A nanobody against an EthD domain-containing protein

The target was a bacterial EthD domain-containing protein, and the binder was a nanobody of 125 residues.

Target sequence: MIKRVSFLRRKEGMDREAFLAHWTGPHAAIVRQLPGLRGLRFGRVQSWTPEEAAWDGVGEVWFDSIEAAHEAFATEPYLAMLIADRKLFIGEAQSCFVEEQTVVPPPDGR

Starting nanobody: QVQLVESGGGLVQAGGSLRLACIASGRIEDIIIEAWFRQAPGKEREFVAAIILHLDFAYYGESVKGRFTISRDNAKNTVYLQMNRLKPEDTAVYFCAAAGKGARLKKRNSAKYFWGQGTQVTVSS

A model of the two together, with the target as the first chain:
Amino acid sequence: MIKRVSFLRRKEGMDREAFLAHWTGPHAAIVRQLPGLRGLRFGRVQSWTPEEAAWDGVGEVWFDSIEAAHEAFATEPYLAMLIADRKLFIGEAQSCFVEEQTVVPPPDGR
Amino acid sequence: QVQLVESGGGLVQAGGSLRLACIASGRIEDIIIEAWFRQAPGKEREFVAAIILHLDFAYYGESVKGRFTISRDNAKNTVYLQMNRLKPEDTAVYFCAAAGKGARLKKRNSAKYFWGQGTQVTVSS
């Protein structure tokens, strides 16, 4: 199991609530359809240090492997739709893949 | 099971219009996303338009933005591509693609996307 973490900053001049609505609406609707997707979470950033360098959101998606994730994001029509979609609301994004090690289990909730 | 059939292709003069339809048979309620791609001879398949059906939210390729409109007829469960101000460069085989409920978060083998056989659009100069 691998997790892809994405940090997102909205387009310059875009209202933050409009960014969040688009991200959790049309964007999420595409990502939900990706083949092999195991999990999806959106984190609305509440604080950042230093505040002026803040990102707007942190996205998390789970796949069986990095290869599975690459295959999923390269699958049409999702690839073409995501390329078009990111132009509508994303100003900057950075991503990485992480292998998680649980030291203290998170609270029950899902 | 869903099968996609494109219709509405044909020959048209430059500046003219055509309306393509993507007609699904089978479990039509399982379709969530519909898209159009096109392929001219000797070229790679190009994205044209897509729609997220339950949100009525659409995307367009740069070469067709402002000229083409993707829409759904809810009564007929049919997705249309209205192509206006057609150019010779729009000449291609147009393919419909759809993705459905089988692409839920937990099942790889339930992922469902379908491609039609294509319809020819020819725009004469």

Residues are numbered sequentially along each chain, not by an antibody scheme. All structures here were modelled, so every effect on binding should be read as a prediction rather than a measurement.

The starting nanobody lay across two helical stretches of the target, His22 to Gln33 and Pro77 to Leu88. Its CDR2 residues Ile52, Leu55, Phe57 and Tyr59 covered a largely nonpolar surface that included target Pro26, Ile30, Met81 and Leu88. CDR1 reached target Gln33, framework side chains met target Glu76, Pro77 and Ala80, and CDR3 made scattered contacts. Each round changed the nanobody and compared the result with the parent sequence, meaning the best design up to that point.

The first round tested p.Leu55Phe in CDR2, where the leucine had rested against target Pro26. The change was predicted to decrease affinity greatly, and the parent sequence stayed. The variant could not be placed reliably on the target. Phenylalanine is also hydrophobic, so its larger, rigid ring may have been the difficulty.

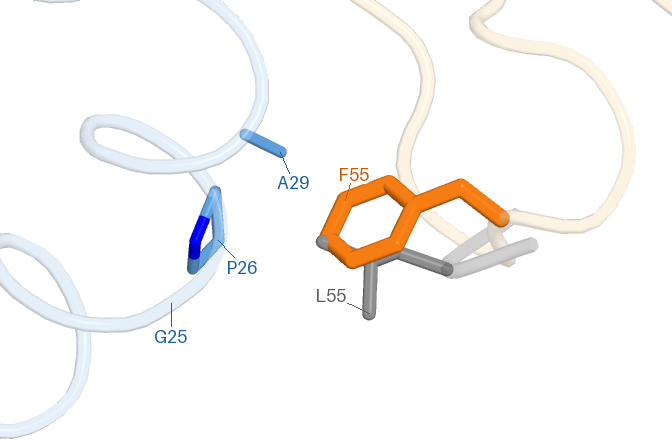
The p.Leu55Phe site near target Gly25, Pro26 and Ala29, with the old side chain gray, the new one orange and target residues blue. Throughout, dashed lines are the polar contacts of just the one model drawn; the description keeps to bonds found in a majority of the models.

Next came p.Ala111Gly in CDR3, at an alanine that only grazed target Pro35. With this mutation the nanobody was expected to bind far less avidly, and it was dropped. No dependable binding arrangement emerged. So faint a contact hardly explained the loss, though glycine may have loosened the loop.

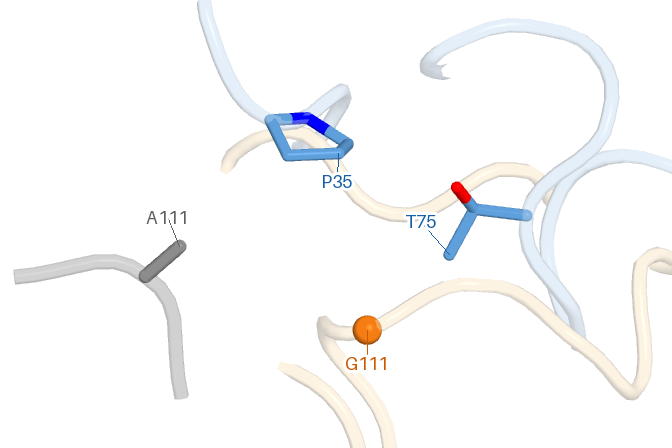
The p.Ala111Gly variant overlaid on the parent pose, with target Pro35 and Thr75.

The mutation p.Tyr59Phe removed a hydroxyl from CDR2. The tyrosine had touched target Ile30, Met81, Ala84 and Leu88 and hydrogen-bonded to Asp85. On this prediction, binding would be much weaker, so the tyrosine was retained. Phenylalanine still met target Ile30, Met81 and Asp85 and reached Pro26, but the hydrogen bond was gone and the nanobody shifted, pulling its Ile52 and Leu55 off Pro26. The hydroxyl probably helped hold CDR2 in register.

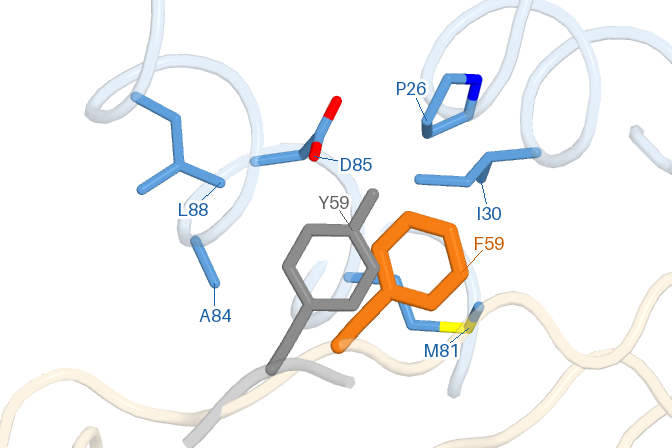
The p.Tyr59Phe site among target Pro26, Ile30, Met81, Ala84, Asp85 and Leu88.

With p.Leu55Lys, the leucine beside target Pro26 became a charged residue. Against the parent sequence, the computed outcome was a large loss, and the mutation was discarded. Lysine found no lasting partner, and binder Ala35 lost target Pro77. Taken with the phenylalanine result, this suggested a preference for a moderately sized nonpolar side chain.

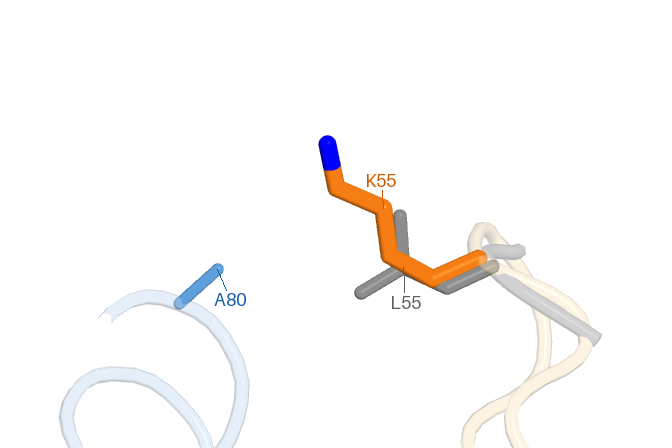
The p.Leu55Lys site with the parent overlaid on the variant pose, showing target Ala80.

The following round combined p.Ile52Gly, p.Phe57Tyr and p.Leu105Ala. Ile52 had contacted target Pro26, Ala29, Ile30 and Met81, Phe57 had lain against His22, Pro26 and Leu88, and Leu105 had no regular partner. The set sharply weakened predicted binding and was not kept. The model settled on no trustworthy pose. Deleting the isoleucine side chain could have left a cavity, but the three effects could not be separated.

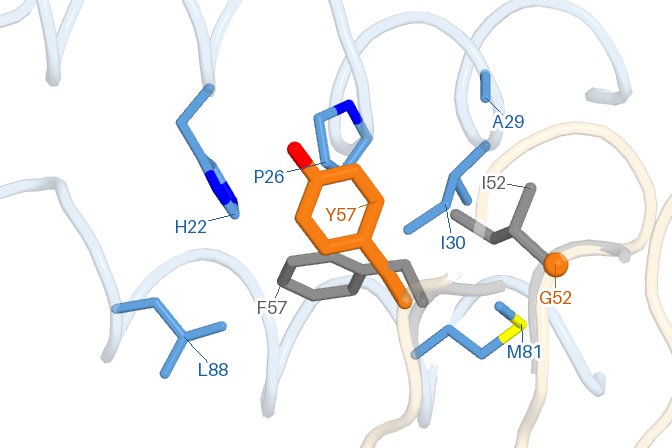
The p.Phe57Tyr and p.Ile52Gly sites overlaid on the parent pose, with target His22, Pro26, Ala29, Ile30, Met81 and Leu88.

Another round combined p.Ile33Thr in CDR1 with p.Ala99Tyr and p.Lys101Asp in CDR3. Ile33 had touched target Gln33, Tyr78 and Met81, Ala99 had touched Tyr78, and Lys101 had no stable contact. Of the two designs, the better predicted binder was the variant, which became the parent sequence. Thr33 hydrogen-bonded to target Gln33 while keeping Met81, Tyr99 spanned target Pro77 and Tyr78, and Asp101 formed a salt bridge with target Arg32. Some contacts elsewhere were traded, with binder Ile52 leaving target Ile30 and binder Leu55 gaining target Gly25. Polar pairing, broader packing and a complementary charge could each have helped, but none was tested alone.

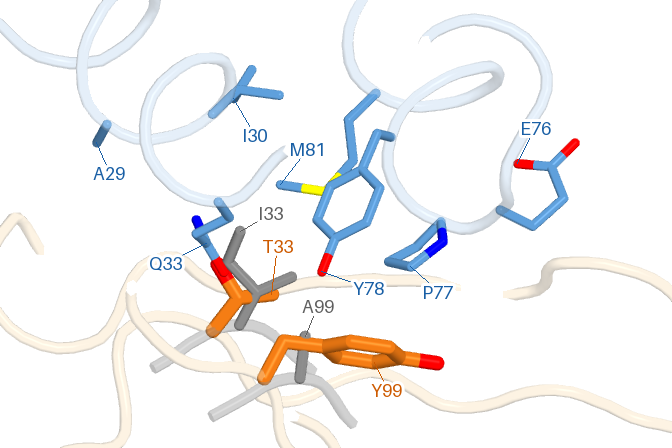
The p.Ile33Thr and p.Ala99Tyr sites with target Gln33, Pro77, Tyr78 and Met81.

In p.His54Phe, the residue replaced was a CDR2 histidine that just brushed target Ala29. The change decreased the modelled affinity, and histidine stayed. Phenylalanine made fuller contact with that alanine, so the contacts did not account for the result.

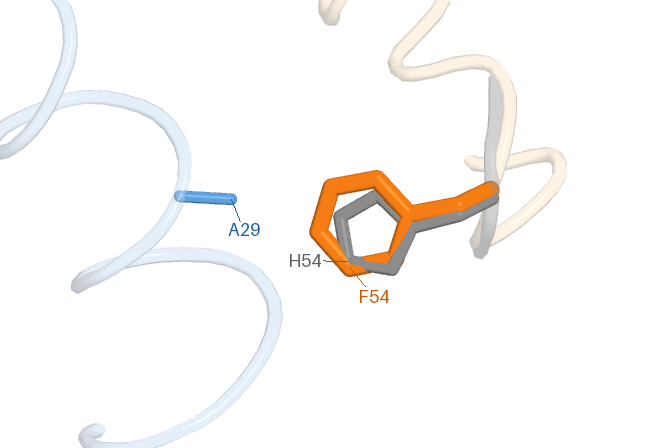
The p.His54Phe site beside target Ala29.

The mutation p.Tyr113Asn altered a CDR3 tyrosine that had touched target Thr75 at the start but had no consistent contact in the parent sequence. With it, the nanobody was expected to bind more avidly, and the variant became the new parent. Asparagine made no consistent contact either. Any benefit was presumably indirect, perhaps through the shape of the loop.

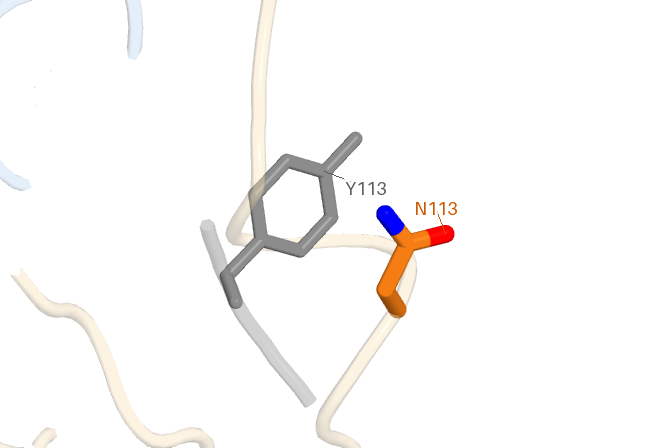
The p.Tyr113Asn site with the parent overlaid on the variant pose and no target residue close enough to draw.

Then p.Phe57Ile replaced the ring lying against target His22, Pro26 and Leu88. On this prediction, binding would be weaker, so the parent sequence stood. Isoleucine kept only Pro26, and binder Leu55 lost target Gly25, although binder Ile52 regained target Ile30. The shorter, branched side chain apparently could not bridge the two helices as the ring had.

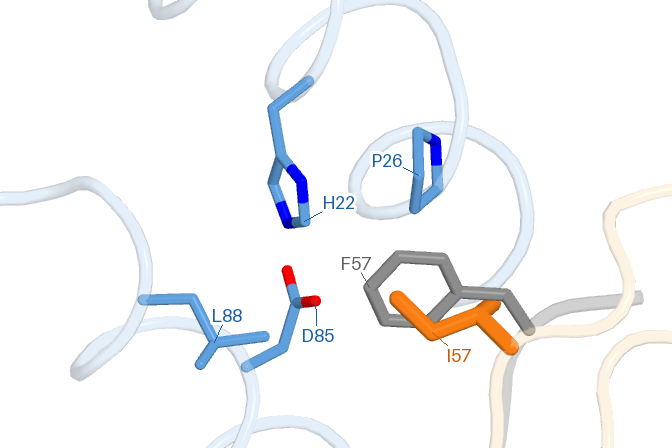
The p.Phe57Ile site with target His22, Pro26, Asp85 and Leu88.

The mutations p.Phe57Leu, p.Tyr59Val and p.Tyr99Trp were tested together. Phe57 had met target His22, Pro26 and Leu88, Tyr59 had met Ile30 and Met81 and bonded to Asp85, and Tyr99 had covered Pro77 and Tyr78. Relative to the parent sequence, the computed result was a heavy loss, and none was carried forward. The nanobody moved, putting Leu57 on target Met81, Val59 on Pro26 and Ala29, and Trp99 on Ala18, Ala21, His22 and Pro26, with a hydrogen bond to His22. These new contacts evidently did not make up for the old arrangement.

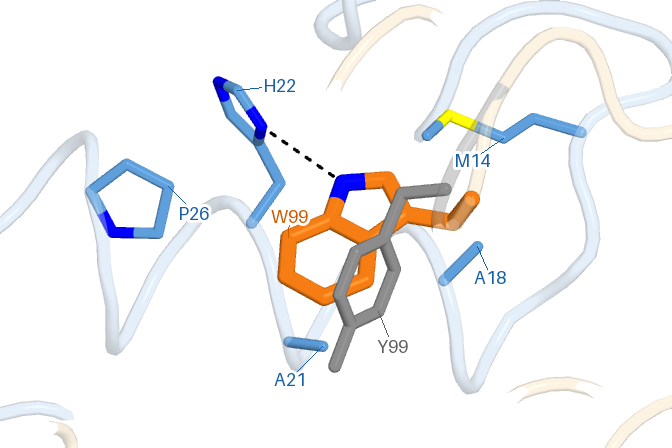
The p.Tyr99Trp site with the parent overlaid on the variant pose, showing target Ala18, Ala21, His22 and Pro26.

On its own, p.Tyr59Ile exchanged the tyrosine that touched target Ile30 and Met81 and bonded to Asp85. It severely weakened predicted binding and was set aside. Isoleucine reached only Met81, suggesting that hydrophobicity could not substitute for the length and polar tip of tyrosine.

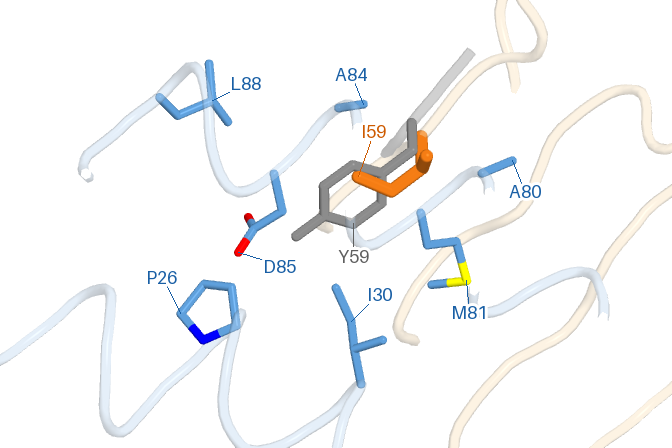
The p.Tyr59Ile site with target Ile30, Met81, Asp85 and Leu88.

A further round joined p.Thr33Gln, p.Ile52Leu and p.Tyr59His. Thr33 had bonded to target Gln33 and touched Met81, Ile52 had met Pro26, Ala29 and Met81, and Tyr59 had linked Ile30, Met81 and Asp85. Of the two designs, the parent sequence was by far the better predicted binder and was kept. The variant had no reliable placement. Each swap preserved the broad chemistry but altered shape or reach, which this closely fitted surface may not have tolerated.

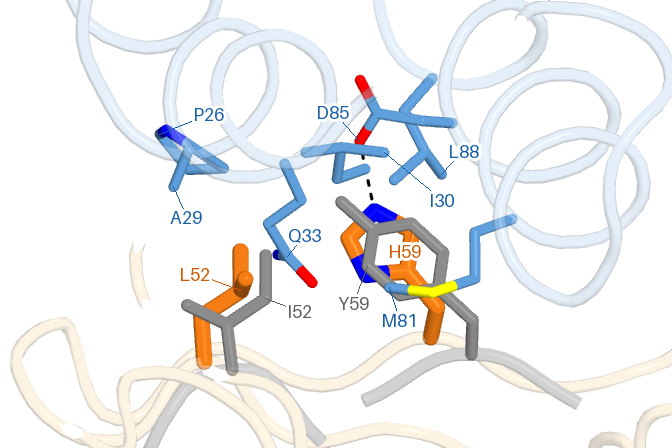
The p.Tyr59His and p.Ile52Leu sites with target Pro26, Ala29, Ile30, Met81 and Asp85.

The next set was p.Thr33Val, p.Ala103Gly and p.Asn109Gln. Thr33 had engaged target Gln33 and Met81, Ala103 had skimmed target Leu37, and Asn109 had no settled contact. Together the changes lowered the modelled affinity, and they were not adopted. Valine kept Met81 but could not hydrogen-bond to Gln33, while Gly103 and Gln109 had no steady partners. Binder Tyr99 lost target Tyr78, and binder Gly102 lost a backbone hydrogen bond to target Arg32. Either the missing hydroxyl or a more flexible CDR3 could have contributed.

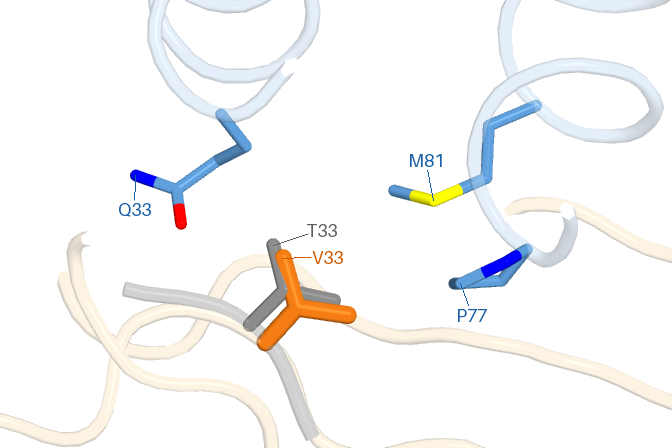
The p.Thr33Val site with target Gln33, Pro77 and Met81.

Another variant carried p.Tyr59Phe, p.Asp101Ser and p.Ala111Leu. Tyr59 had touched target Ile30 and Met81 and bonded to Asp85, Asp101 had paired with target Arg32, and Ala111 had no persistent contact. This nanobody was expected to bind much less avidly, leaving the parent sequence in place. Leu111 reached target Thr75 and Tyr78, but Ser101 found no partner and Phe59 lacked the bond to Asp85. The pose slid, as it had with p.Tyr59Phe alone, so that mutation may have explained much of the loss.

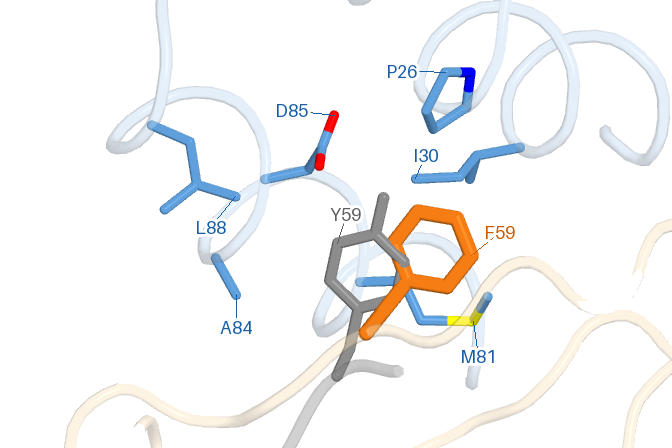
The p.Tyr59Phe site with target Pro26, Ile30, Met81 and Asp85.

The combination p.Phe57Val, p.Tyr59Arg and p.Gly100Leu followed. Phe57 had contacted target His22, Pro26 and Leu88, Tyr59 had contacted Ile30, Met81 and Asp85, and Gly100 had lightly touched Gln33. On this prediction, binding would be weaker, and the parent sequence remained. Val57 met target Pro26 and Ile30, and Leu100 had no stable contact. Arg59 touched target Met81 and Leu88 and formed a salt bridge with Asp85, but the nanobody shifted and its Thr33 traded target Gln33 for Tyr78. Keeping a polar link to Asp85 may have limited the damage.

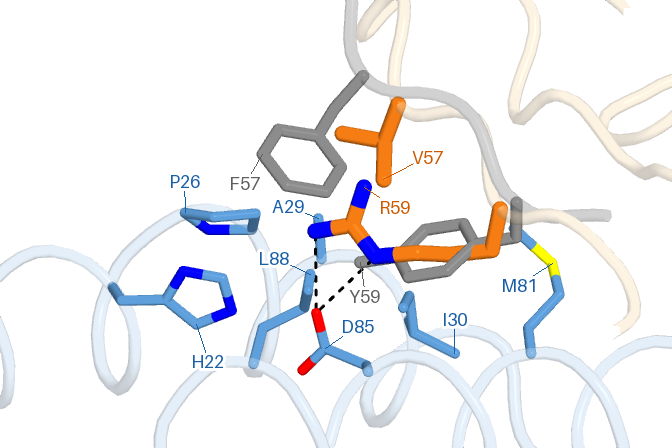
The p.Tyr59Arg and p.Phe57Val sites with target His22, Pro26, Ile30, Met81, Asp85 and Leu88.

One round brought together p.Ile52Arg, p.Asp101Glu and p.Arg108Asn. Ile52 had sat against target Pro26, Ala29 and Met81, Asp101 had paired with target Arg32, and Arg108 had no steady contact in the parent sequence. Against that parent, the computed outcome was a large loss, and the set was dropped. Arg52 kept only Met81, and neither Glu101 nor Asn108 held a partner. Target Arg32 lost its bond to binder Gly102 and now lay near the like-charged binder Arg104. A charge on the nonpolar patch and the broken salt bridge were both plausible causes.

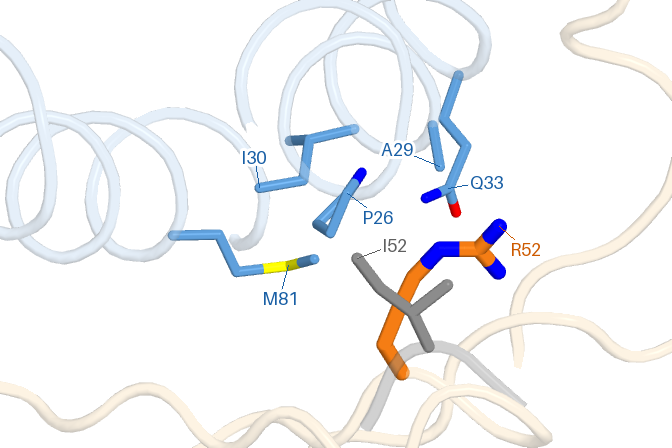
The p.Ile52Arg site with target Pro26, Ala29, Ile30 and Met81.

The mutation p.Tyr59Gly removed the side chain that touched target Ile30 and Met81 and bonded to Asp85. It drastically weakened predicted binding and was not retained. No credible pose was found, consistent with losing both the packing and the polar anchor.

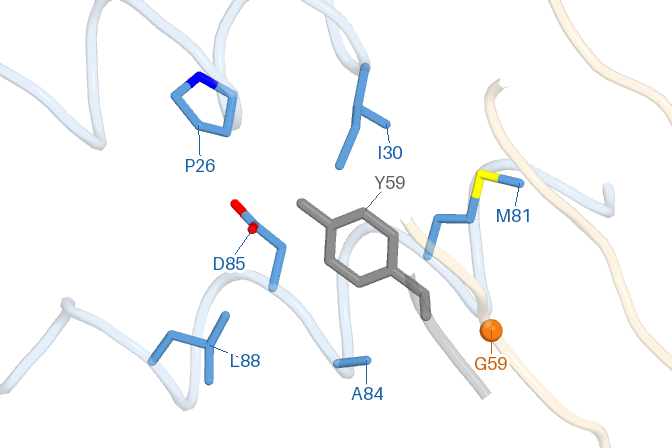
The p.Tyr59Gly site with target Ile30, Met81, Asp85 and Leu88.

The best design overall carried p.Ile33Thr, p.Ala99Tyr, p.Lys101Asp and p.Tyr113Asn. It was predicted to bind better than the starting nanobody, and its interface was modelled with confidence.

Final nanobody: QVQLVESGGGLVQAGGSLRLACIASGRIEDIITEAWFRQAPGKEREFVAAIILHLDFAYYGESVKGRFTISRDNAKNTVYLQMNRLKPEDTAVYFCAAYGDGARLKKRNSAKNFWGQGTQVTVSS

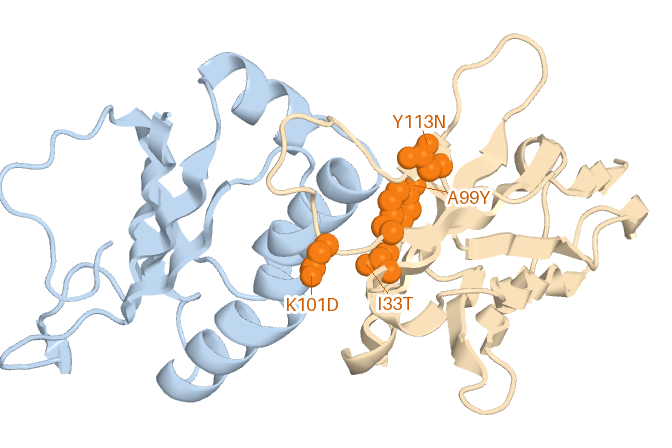
The whole final complex, with the target pale blue, the nanobody pale orange and side chains that differ from the start shown as orange spheres.

For this target, the predictions favored close nonpolar packing across both helices, held by well-placed polar bonds. The clearest preference was for tyrosine at binder position 59, with its ring against target Ile30 and Met81 and its hydroxyl on Asp85. They also favored phenylalanine at binder position 57 to span target His22, Pro26 and Leu88, and leucine at 55 beside target Gly25 and Pro26. Binder Ile52 covered target Pro26, Ala29 and Met81, although it was only changed in combinations. The binder's framework Phe37 and Phe47, never varied, lay around target Pro77.

Around this core, the predictions favored a group of binder residues: Thr33 bonding to target Gln33, Tyr99 over target Pro77 and Tyr78, and Asp101 facing target Arg32. Away from direct contact, they preferred asparagine to tyrosine at binder position 113. They disfavored removing the Tyr59 hydroxyl, shrinking the CDR2 aromatics, putting a ring or a positive charge at 55, and placing phenylalanine at 54 or glycine at 111. Added contacts did not improve predicted binding in variants that displaced the nanobody from its pose.